# Nanobody design against a UrcA family protein

The target, a UrcA family protein from Alphaproteobacteria: MKKTVLLAGALLASLQSHAVTAQSLPRYDVKAHCREVAAFGGAFSESTMDGCMQMEQSAYDQLKRTFPDLSASMRKHCDEVASFGGHGSYSTLQGCIQMEQSSARRNAGTEFKY

The starting nanobody, numbered sequentially along its chain: QVQLVESGGGLVQAGGSLRLSCAASGYNISIMNLGWFRQAPGKEREGVAAMLSLSGLLLYADSVKGRFTISRDKGKNTVYLQMDSLKPEDTATYYCAALKNSLVDGKPEQWGQGTQVTVSS

Modelled complex:
Amino acid sequence: MKKTVLLAGALLASLQSHAVTAQSLPRYDVKAHCREVAAFGGAFSESTMDGCMQMEQSAYDQLKRTFPDLSASMRKHCDEVASFGGHGSYSTLQGCIQMEQSSARRNAGTEFKY
Amino acid sequence: QVQLVESGGGLVQAGGSLRLSCAASGYNISIMNLGWFRQAPGKEREGVAAMLSLSGLLLYADSVKGRFTISRDKGKNTVYLQMDSLKPEDTATYYCAALKNSLVDGKPEQWGQGTQVTVSS
């Protein structure tokens, strides 16, 4: 009885965590972003629109799982980078996060040499 | 502050090739969105190619697809435009520009001075 109640509580907490995770990811106007991409150079390209939307969906789906586990400062920084002066892009957000994480790993191992 | 300097323009016969260079100083091109634009006399400036560095996306105007290639050398902090199978219609002043996240009639944060490309028949 006590074990079953504790397991149910843990499952509910896990479900709540997943729901909060989805709600905390910034909401970008992906269609507006991809329309700009597809219209680059004048003529609108349906194949470019489709490719852009697929890239954004893939980045979004990956970010849903990982974004809430990032530090608040990294979330804020990369959201600003990805959305400044435009509609926002999940592929740009993902690229910012990957670069920041890679740089953090290098900085942890770097010694300045006098 | 980013400084952008284009080079590599010139006079070439139709069907020929040129490679334009855009040297960027004071900025890391690995995180900078960069584009090539062109303007023929009496015409509006138009986008030719763009590199959205953080997303990894490369874009081309339909009129240059398959003929032009944007690339970069991170070690030289330089972006290139390889122009093959040149046509007289490609005659223009070519500009390198630093881009915001928006591409629509966007005012780039900075333009280079431009380099002239002239393609003769």

All structures and binding outcomes here were predicted by modelling, and none was measured.

1. When S30K/I31G/L59Y was put into the binder, predicted affinity fell sharply, and the mutant could not be placed reliably on the target. In CDR1, S30 had grazed target M99 and I31 had rested against it, while L59 in CDR2 had covered target V37 and F40. Glycine removed a hydrophobic side chain and tyrosine may have crowded the V37/F40 patch, but the effects could not be separated.

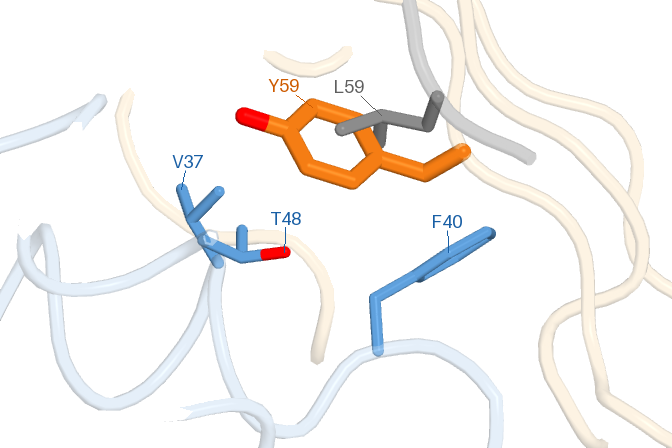
L59Y near target V37, F40 and T48, with the old side chain gray, the new one orange and target residues blue. Only one of the repeated predictions is pictured each time, with dashes for its possible hydrogen bonds; the text follows the consensus of the predictions, so the two can differ.

2. With D105P/E109L, both in CDR3, predicted affinity improved over the parent. E109 had only brushed target F84, whereas leucine settled against it, and binder K100 gained contact with F84 too. A nonpolar side chain plausibly suited that aromatic ring better than a carboxylate did. Position 105 made no lasting contact either way, though proline may have stiffened the loop. This mutant became the parent.

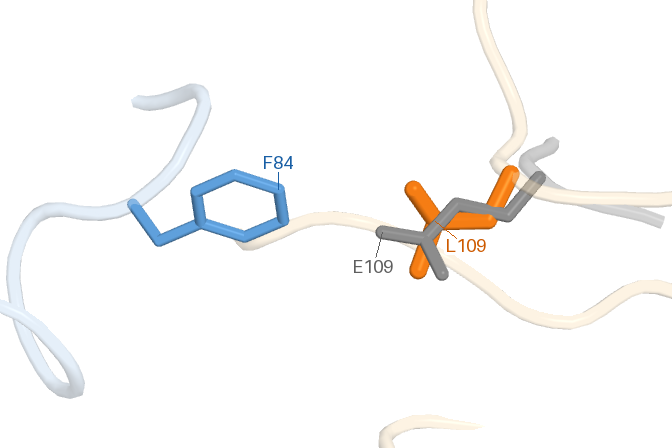
E109L beside target F84.

3. In terms of predicted binding, L34M/L52M/V104L was neither a gain nor a loss. Binder positions 34 in CDR1 and 52 in CDR2 had no persistent contact with the target as leucine or methionine. In CDR3, L104 lay against target E36 as valine had. These conservative changes left the contacts much as they were, and the parent was kept.

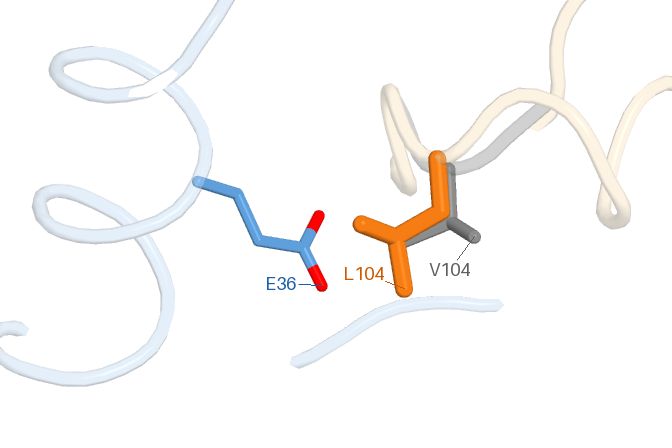
V104L beside target E36.

4. Incorporating L54F/L59R/K100M greatly reduced predicted affinity and left no dependable binding pose. In the parent, L54 of CDR2 had nestled against target T92, G95, C96 and M99, L59 against V37 and F40, and K100 against F84 and G85. A rigid ring at 54 may have fitted the helix poorly, and arginine at 59 would have brought charge to a hydrophobic patch.

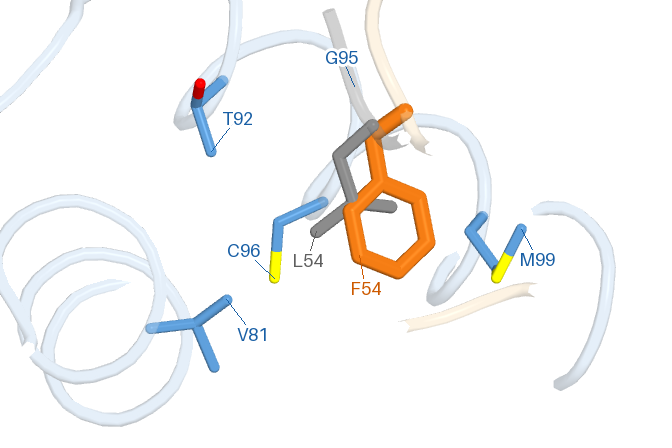
L54F overlaid on the parent's pose, with target V81, T92, G95, C96 and M99.

5. The predicted verdict on S30G/I31T/K100T was steady binding. G30 still skimmed target M99, but T31 lost isoleucine's contact with it. T100 stayed against target F84 and G85 and added a hydrogen bond to the G85 backbone. Meanwhile, binder N101 lost its packing against F84, and S102 its backbone bond to G85. Gains and losses may have cancelled, and the changes were not kept.

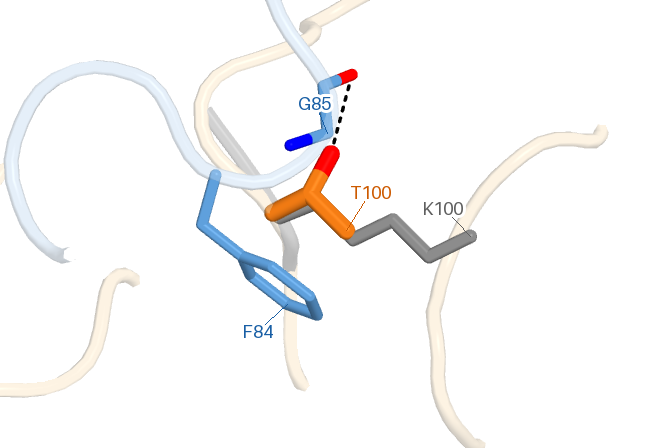
K100T beside target F84 and G85.

6. With L54S/L59D, predicted binding weakened drastically, and the model found no convincing complex. Both CDR2 leucines had covered largely nonpolar surface, one around target G95 and C96, the other at V37 and F40. Serine was probably too small and polar to fill the first site, and burying aspartate at the second would have cost it favorable contact with water.

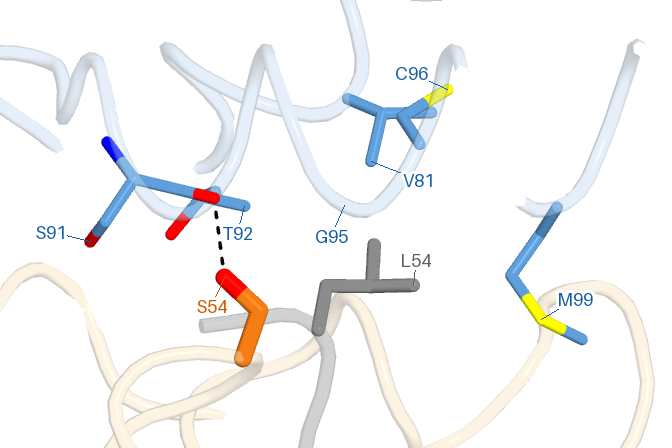
L54S near target V81, S91, T92, G95, C96 and M99.

7. When L54N/S102H went into the binder, predicted affinity dropped steeply, with no trustworthy pose. Asparagine is close to leucine in size, but offered a polar amide to the surface between target T92 and M99. In CDR3, S102 had hydrogen-bonded to target E36 and to the backbone of G85, an arrangement that histidine may have been too bulky to keep.

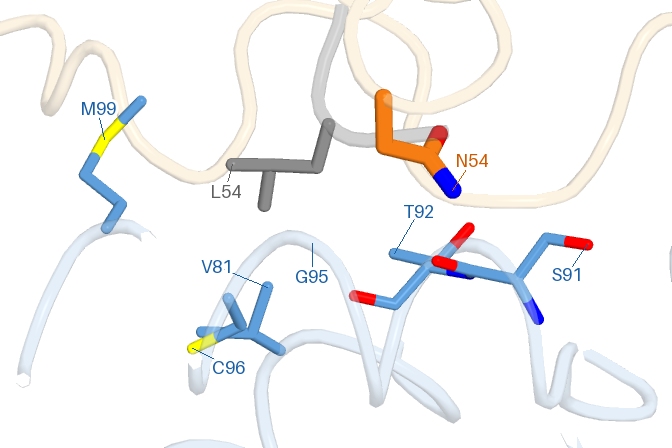
L54N near target V81, S91, T92, G95, C96 and M99.

8. L57Y/S102W/L103Q left predicted affinity far below the parent's, and the binder's placement became uncertain. L57 in CDR2 had touched target V37 and M55. L103 in CDR3 had also lain against V37, with its backbone hydrogen-bonded to target E36. Tryptophan could have overfilled the serine's site between E36 and G85, while tyrosine and glutamine brought polar groups toward V37.

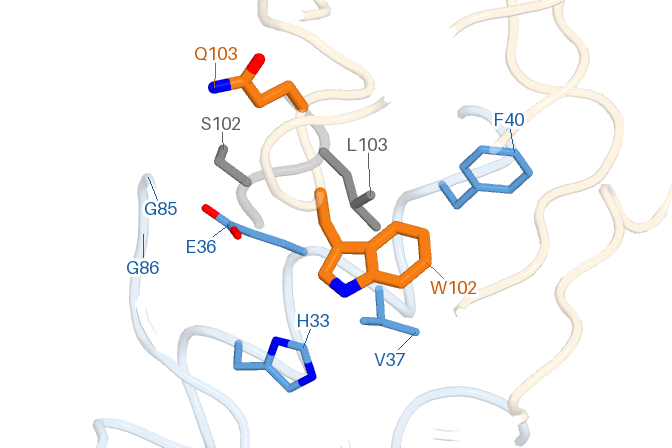
S102W/L103Q with target H33, E36, V37, F40, G85 and G86.

9. For predicted binding, I31V/S55H/L109V was a large step backward. In CDR2, H55 kept serine's contact with target S91, reached target M55, and hydrogen-bonded to H33 and E56. V31 still met target M99, but the shorter V109 only grazed F84, and binder L57 lost target V37. The new hydrogen bonds may not have repaid the lost hydrophobic contact.

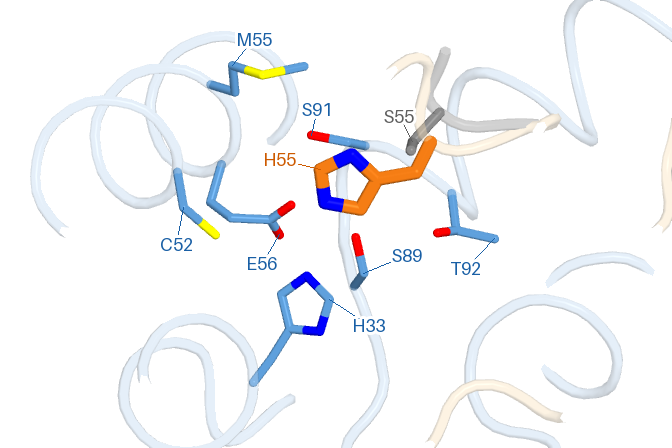
S55H with target H33, C52, M55, E56, S89, S91 and T92.

10. Incorporating S30R/S102T did not appreciably alter predicted affinity. Like serine, R30 made only glancing contact with target M99. T102 kept the hydrogen bond to target E36 but not the backbone bond to G85, which suggested that a small hydroxyl side chain reaching E36 was the more important feature. The parent stayed.

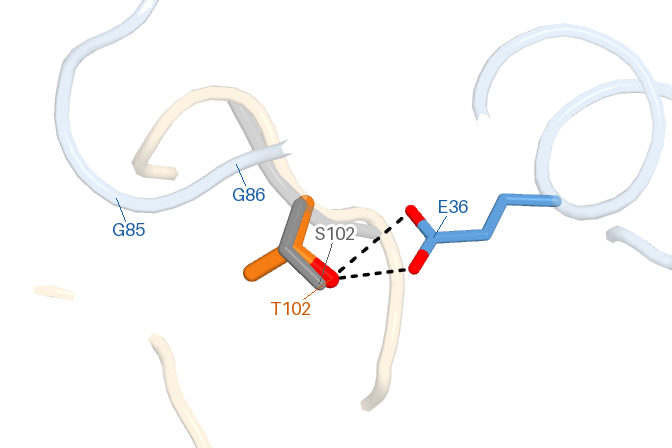
S102T with target E36, G85 and G86.

11. The computed verdict on L54Q/L103F/V104R was much worse binding, without a reliable pose. Glutamine put a polar group where L54 had covered target G95 and C96. In CDR3, phenylalanine changed the shape presented to target V37, and arginine replaced the valine beside E36. Arginine might in principle have paired with that glutamate, but no such interaction could be assessed.

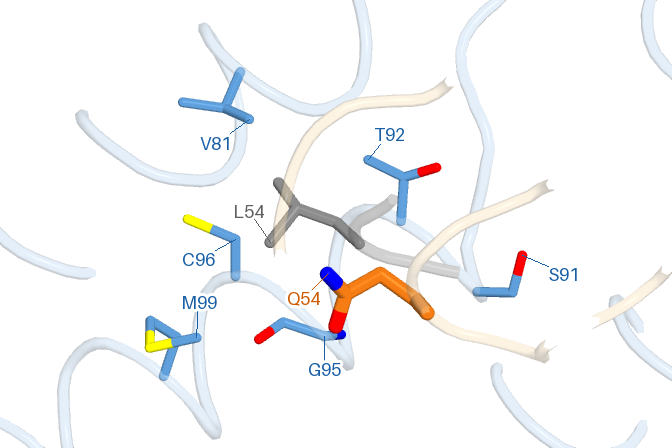
L54Q near target V81, S91, T92, G95, C96 and M99.

12. With S30V/S102N, predicted binding weakened. V30 made fuller contact with target M99 than serine had. N102 hydrogen-bonded to the backbone of target G85 but no longer to E36. Since threonine had kept the E36 bond in mutant 10 and predicted affinity had held, losing that bond was the likelier cause.

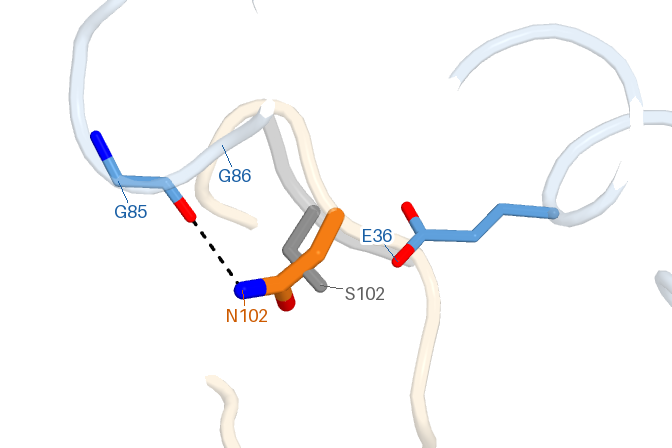
S102N with target E36, G85 and G86.

13. When L54D/N101G was introduced, predicted affinity fell a long way and no credible pose remained. N101 in CDR3 had hydrogen-bonded to the backbone of target V81, A82 and F84, and had leaned on F84. Glycine removed its amide and probably loosened the loop, while aspartate put a charge at the L54 site. Either could have been enough.

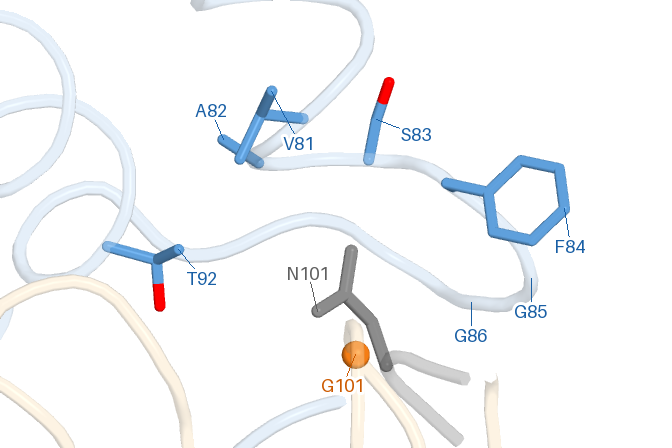
N101G with target V81, A82, S83, F84, G85, G86 and T92.

14. S30G/M32Q/K100T raised predicted affinity above the parent's. G30 still brushed target M99, T100 kept lysine's contacts with F84 and G85, and CDR1 position 32 stayed clear of the target. Binder S102 lost its backbone bond to G85, so the contacts did not explain the gain. The comparison with mutant 5 pointed to keeping I31, adding Q32, or both. This mutant became the parent.

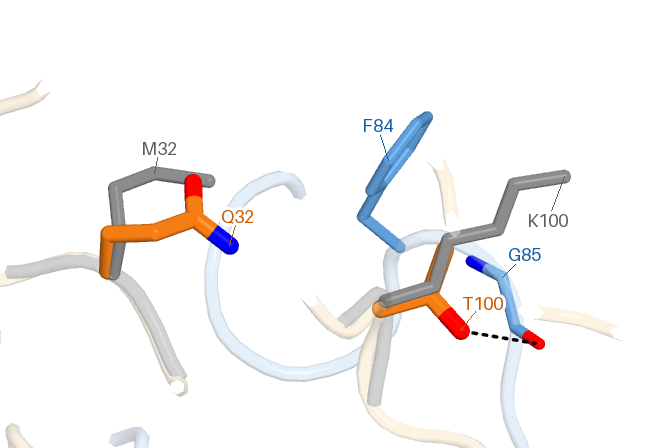
K100T and M32Q, with target F84 and G85.

15. In predicted binding, S55K/N101Q/L109I was a step down from the parent. K55 formed a salt bridge with target E56 and hydrogen bonds to H33, S89 and S91, and I109 stayed against F84. The longer Q101 kept its bonds to the target backbone at V81 and F84 but lost the one to A82, and binder L57 lost target V37. Asparagine's length may have matched this backbone better.

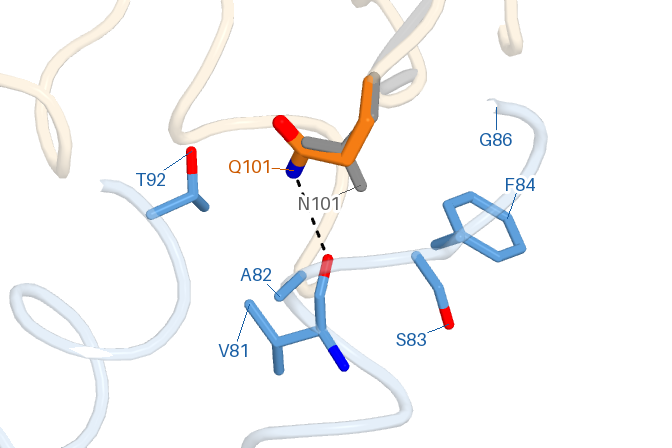
N101Q with target V81, A82, S83, F84, G86 and T92.

16. Incorporating L54F/L103T cut predicted affinity severely. F54 touched the same target residues as leucine had, and T103 hydrogen-bonded to the E36 backbone but lost V37. Binder L52 picked up target V37, while L57 lost it and S55 lost target S91. The ring may have displaced CDR2, and threonine was probably too short to replace leucine's hydrophobic contact.

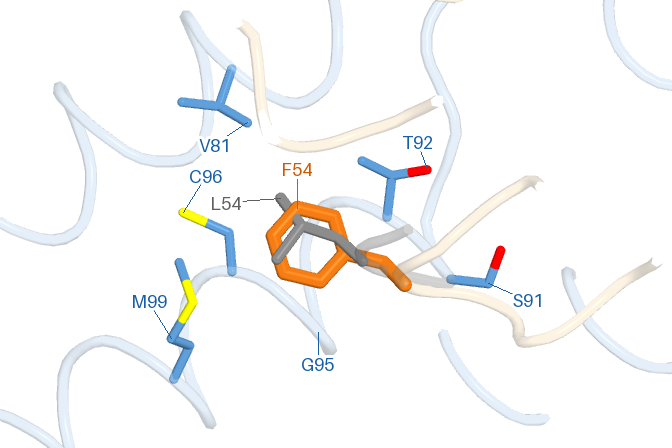
L54F with target V81, S91, T92, G95, C96 and M99.

17. For A50I/S55N, both in CDR2, the predicted verdict was far weaker binding. I50 met target F40 as alanine had, N55 added hydrogen bonds to target S91 and T92, and binder D62 gained a backbone bond to target G41. These contacts did not account for the drop. Crowding by the larger side chains was one possibility.

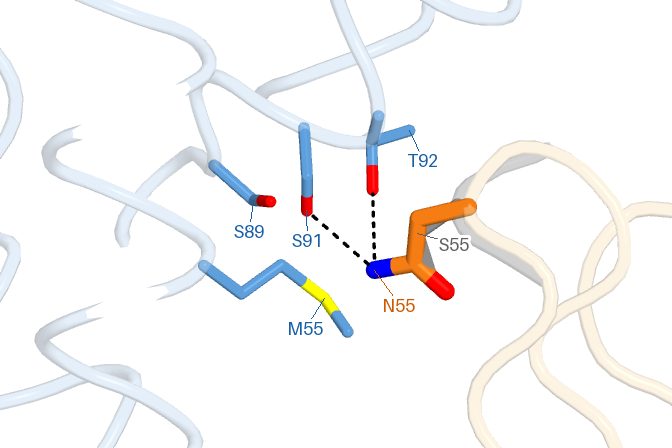
S55N with target M55, S89, S91 and T92.

18. With L59I/L103M/V104L, predicted binding improved. I59 kept target V37 and F40 covered. The flexible M103 retained the backbone bond to E36 and spread across E36, V37 and F40, while L104 firmed up a marginal contact with E36. In the binder framework, G47 gained a backbone bond to target F40, and D62 and K65 hydrogen-bonded to target S45. L57 lost target V37, so that contact appeared dispensable. V104L had brought no gain in mutant 3, which hinted at the other changes or their combination. All were kept.

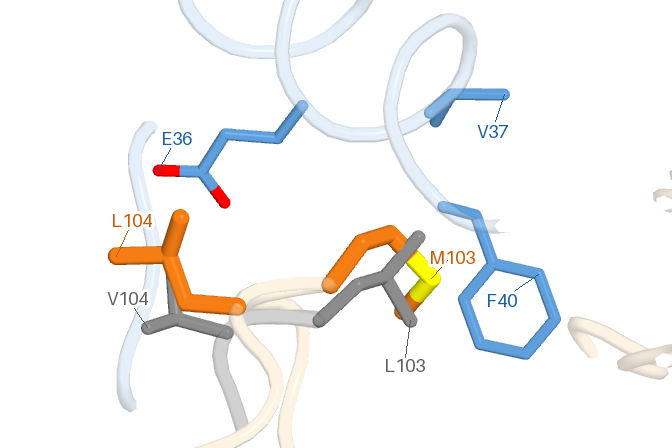
L103M/V104L with target E36, V37 and F40.

Mutant 18 was the best design overall, with a confidently modelled interface and predicted binding far better than at the start. It carried S30G/M32Q/L59I/K100T/L103M/V104L/D105P/E109L.

Its sequence: QVQLVESGGGLVQAGGSLRLSCAASGYNIGIQNLGWFRQAPGKEREGVAAMLSLSGLLIYADSVKGRFTISRDKGKNTVYLQMDSLKPEDTATYYCAALTNSMLPGKPLQWGQGTQVTVSS

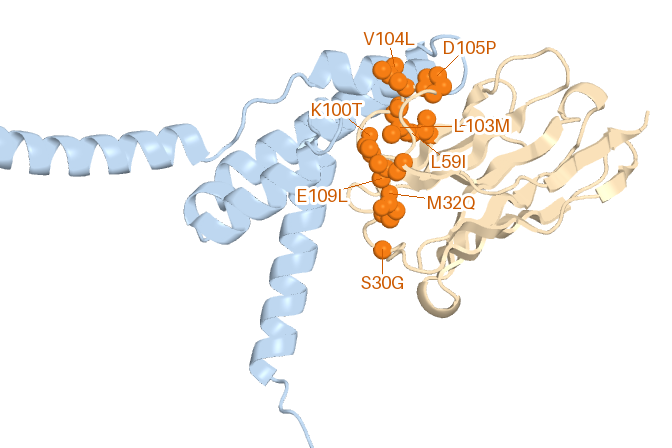
The whole final complex, with the target pale blue, the binder pale orange and side chains that differ from the start as orange spheres.

The predictions favored a binder that covered the target's nonpolar patches with aliphatic side chains, although changes were always tested in groups. Target T92, G95, C96 and M99 were best served by leucine at binder 54, since every mutant replacing it fared far worse, with I31 also covering M99. Target V37 and F40 suited leucine or isoleucine at 59, leucine or methionine at 103, and alanine at 50. Target F84 suited leucine at 109, with threonine at 100 alongside.

The favored polar contacts came from short CDR3 side chains: asparagine at 101 for the target backbone at V81, A82 and F84, and serine or threonine at 102 for E36. Framework D62 and K65 added hydrogen bonds around target S45, but were never varied.

The predictions argued against polar or aromatic replacements at binder 54, 59 and 103, bulk at 102, and lengthening or removing the side chain at 101. They also favored leaving serine at 55, where histidine, lysine and asparagine all added hydrogen bonds, yet appeared only in mutants predicted to bind more weakly.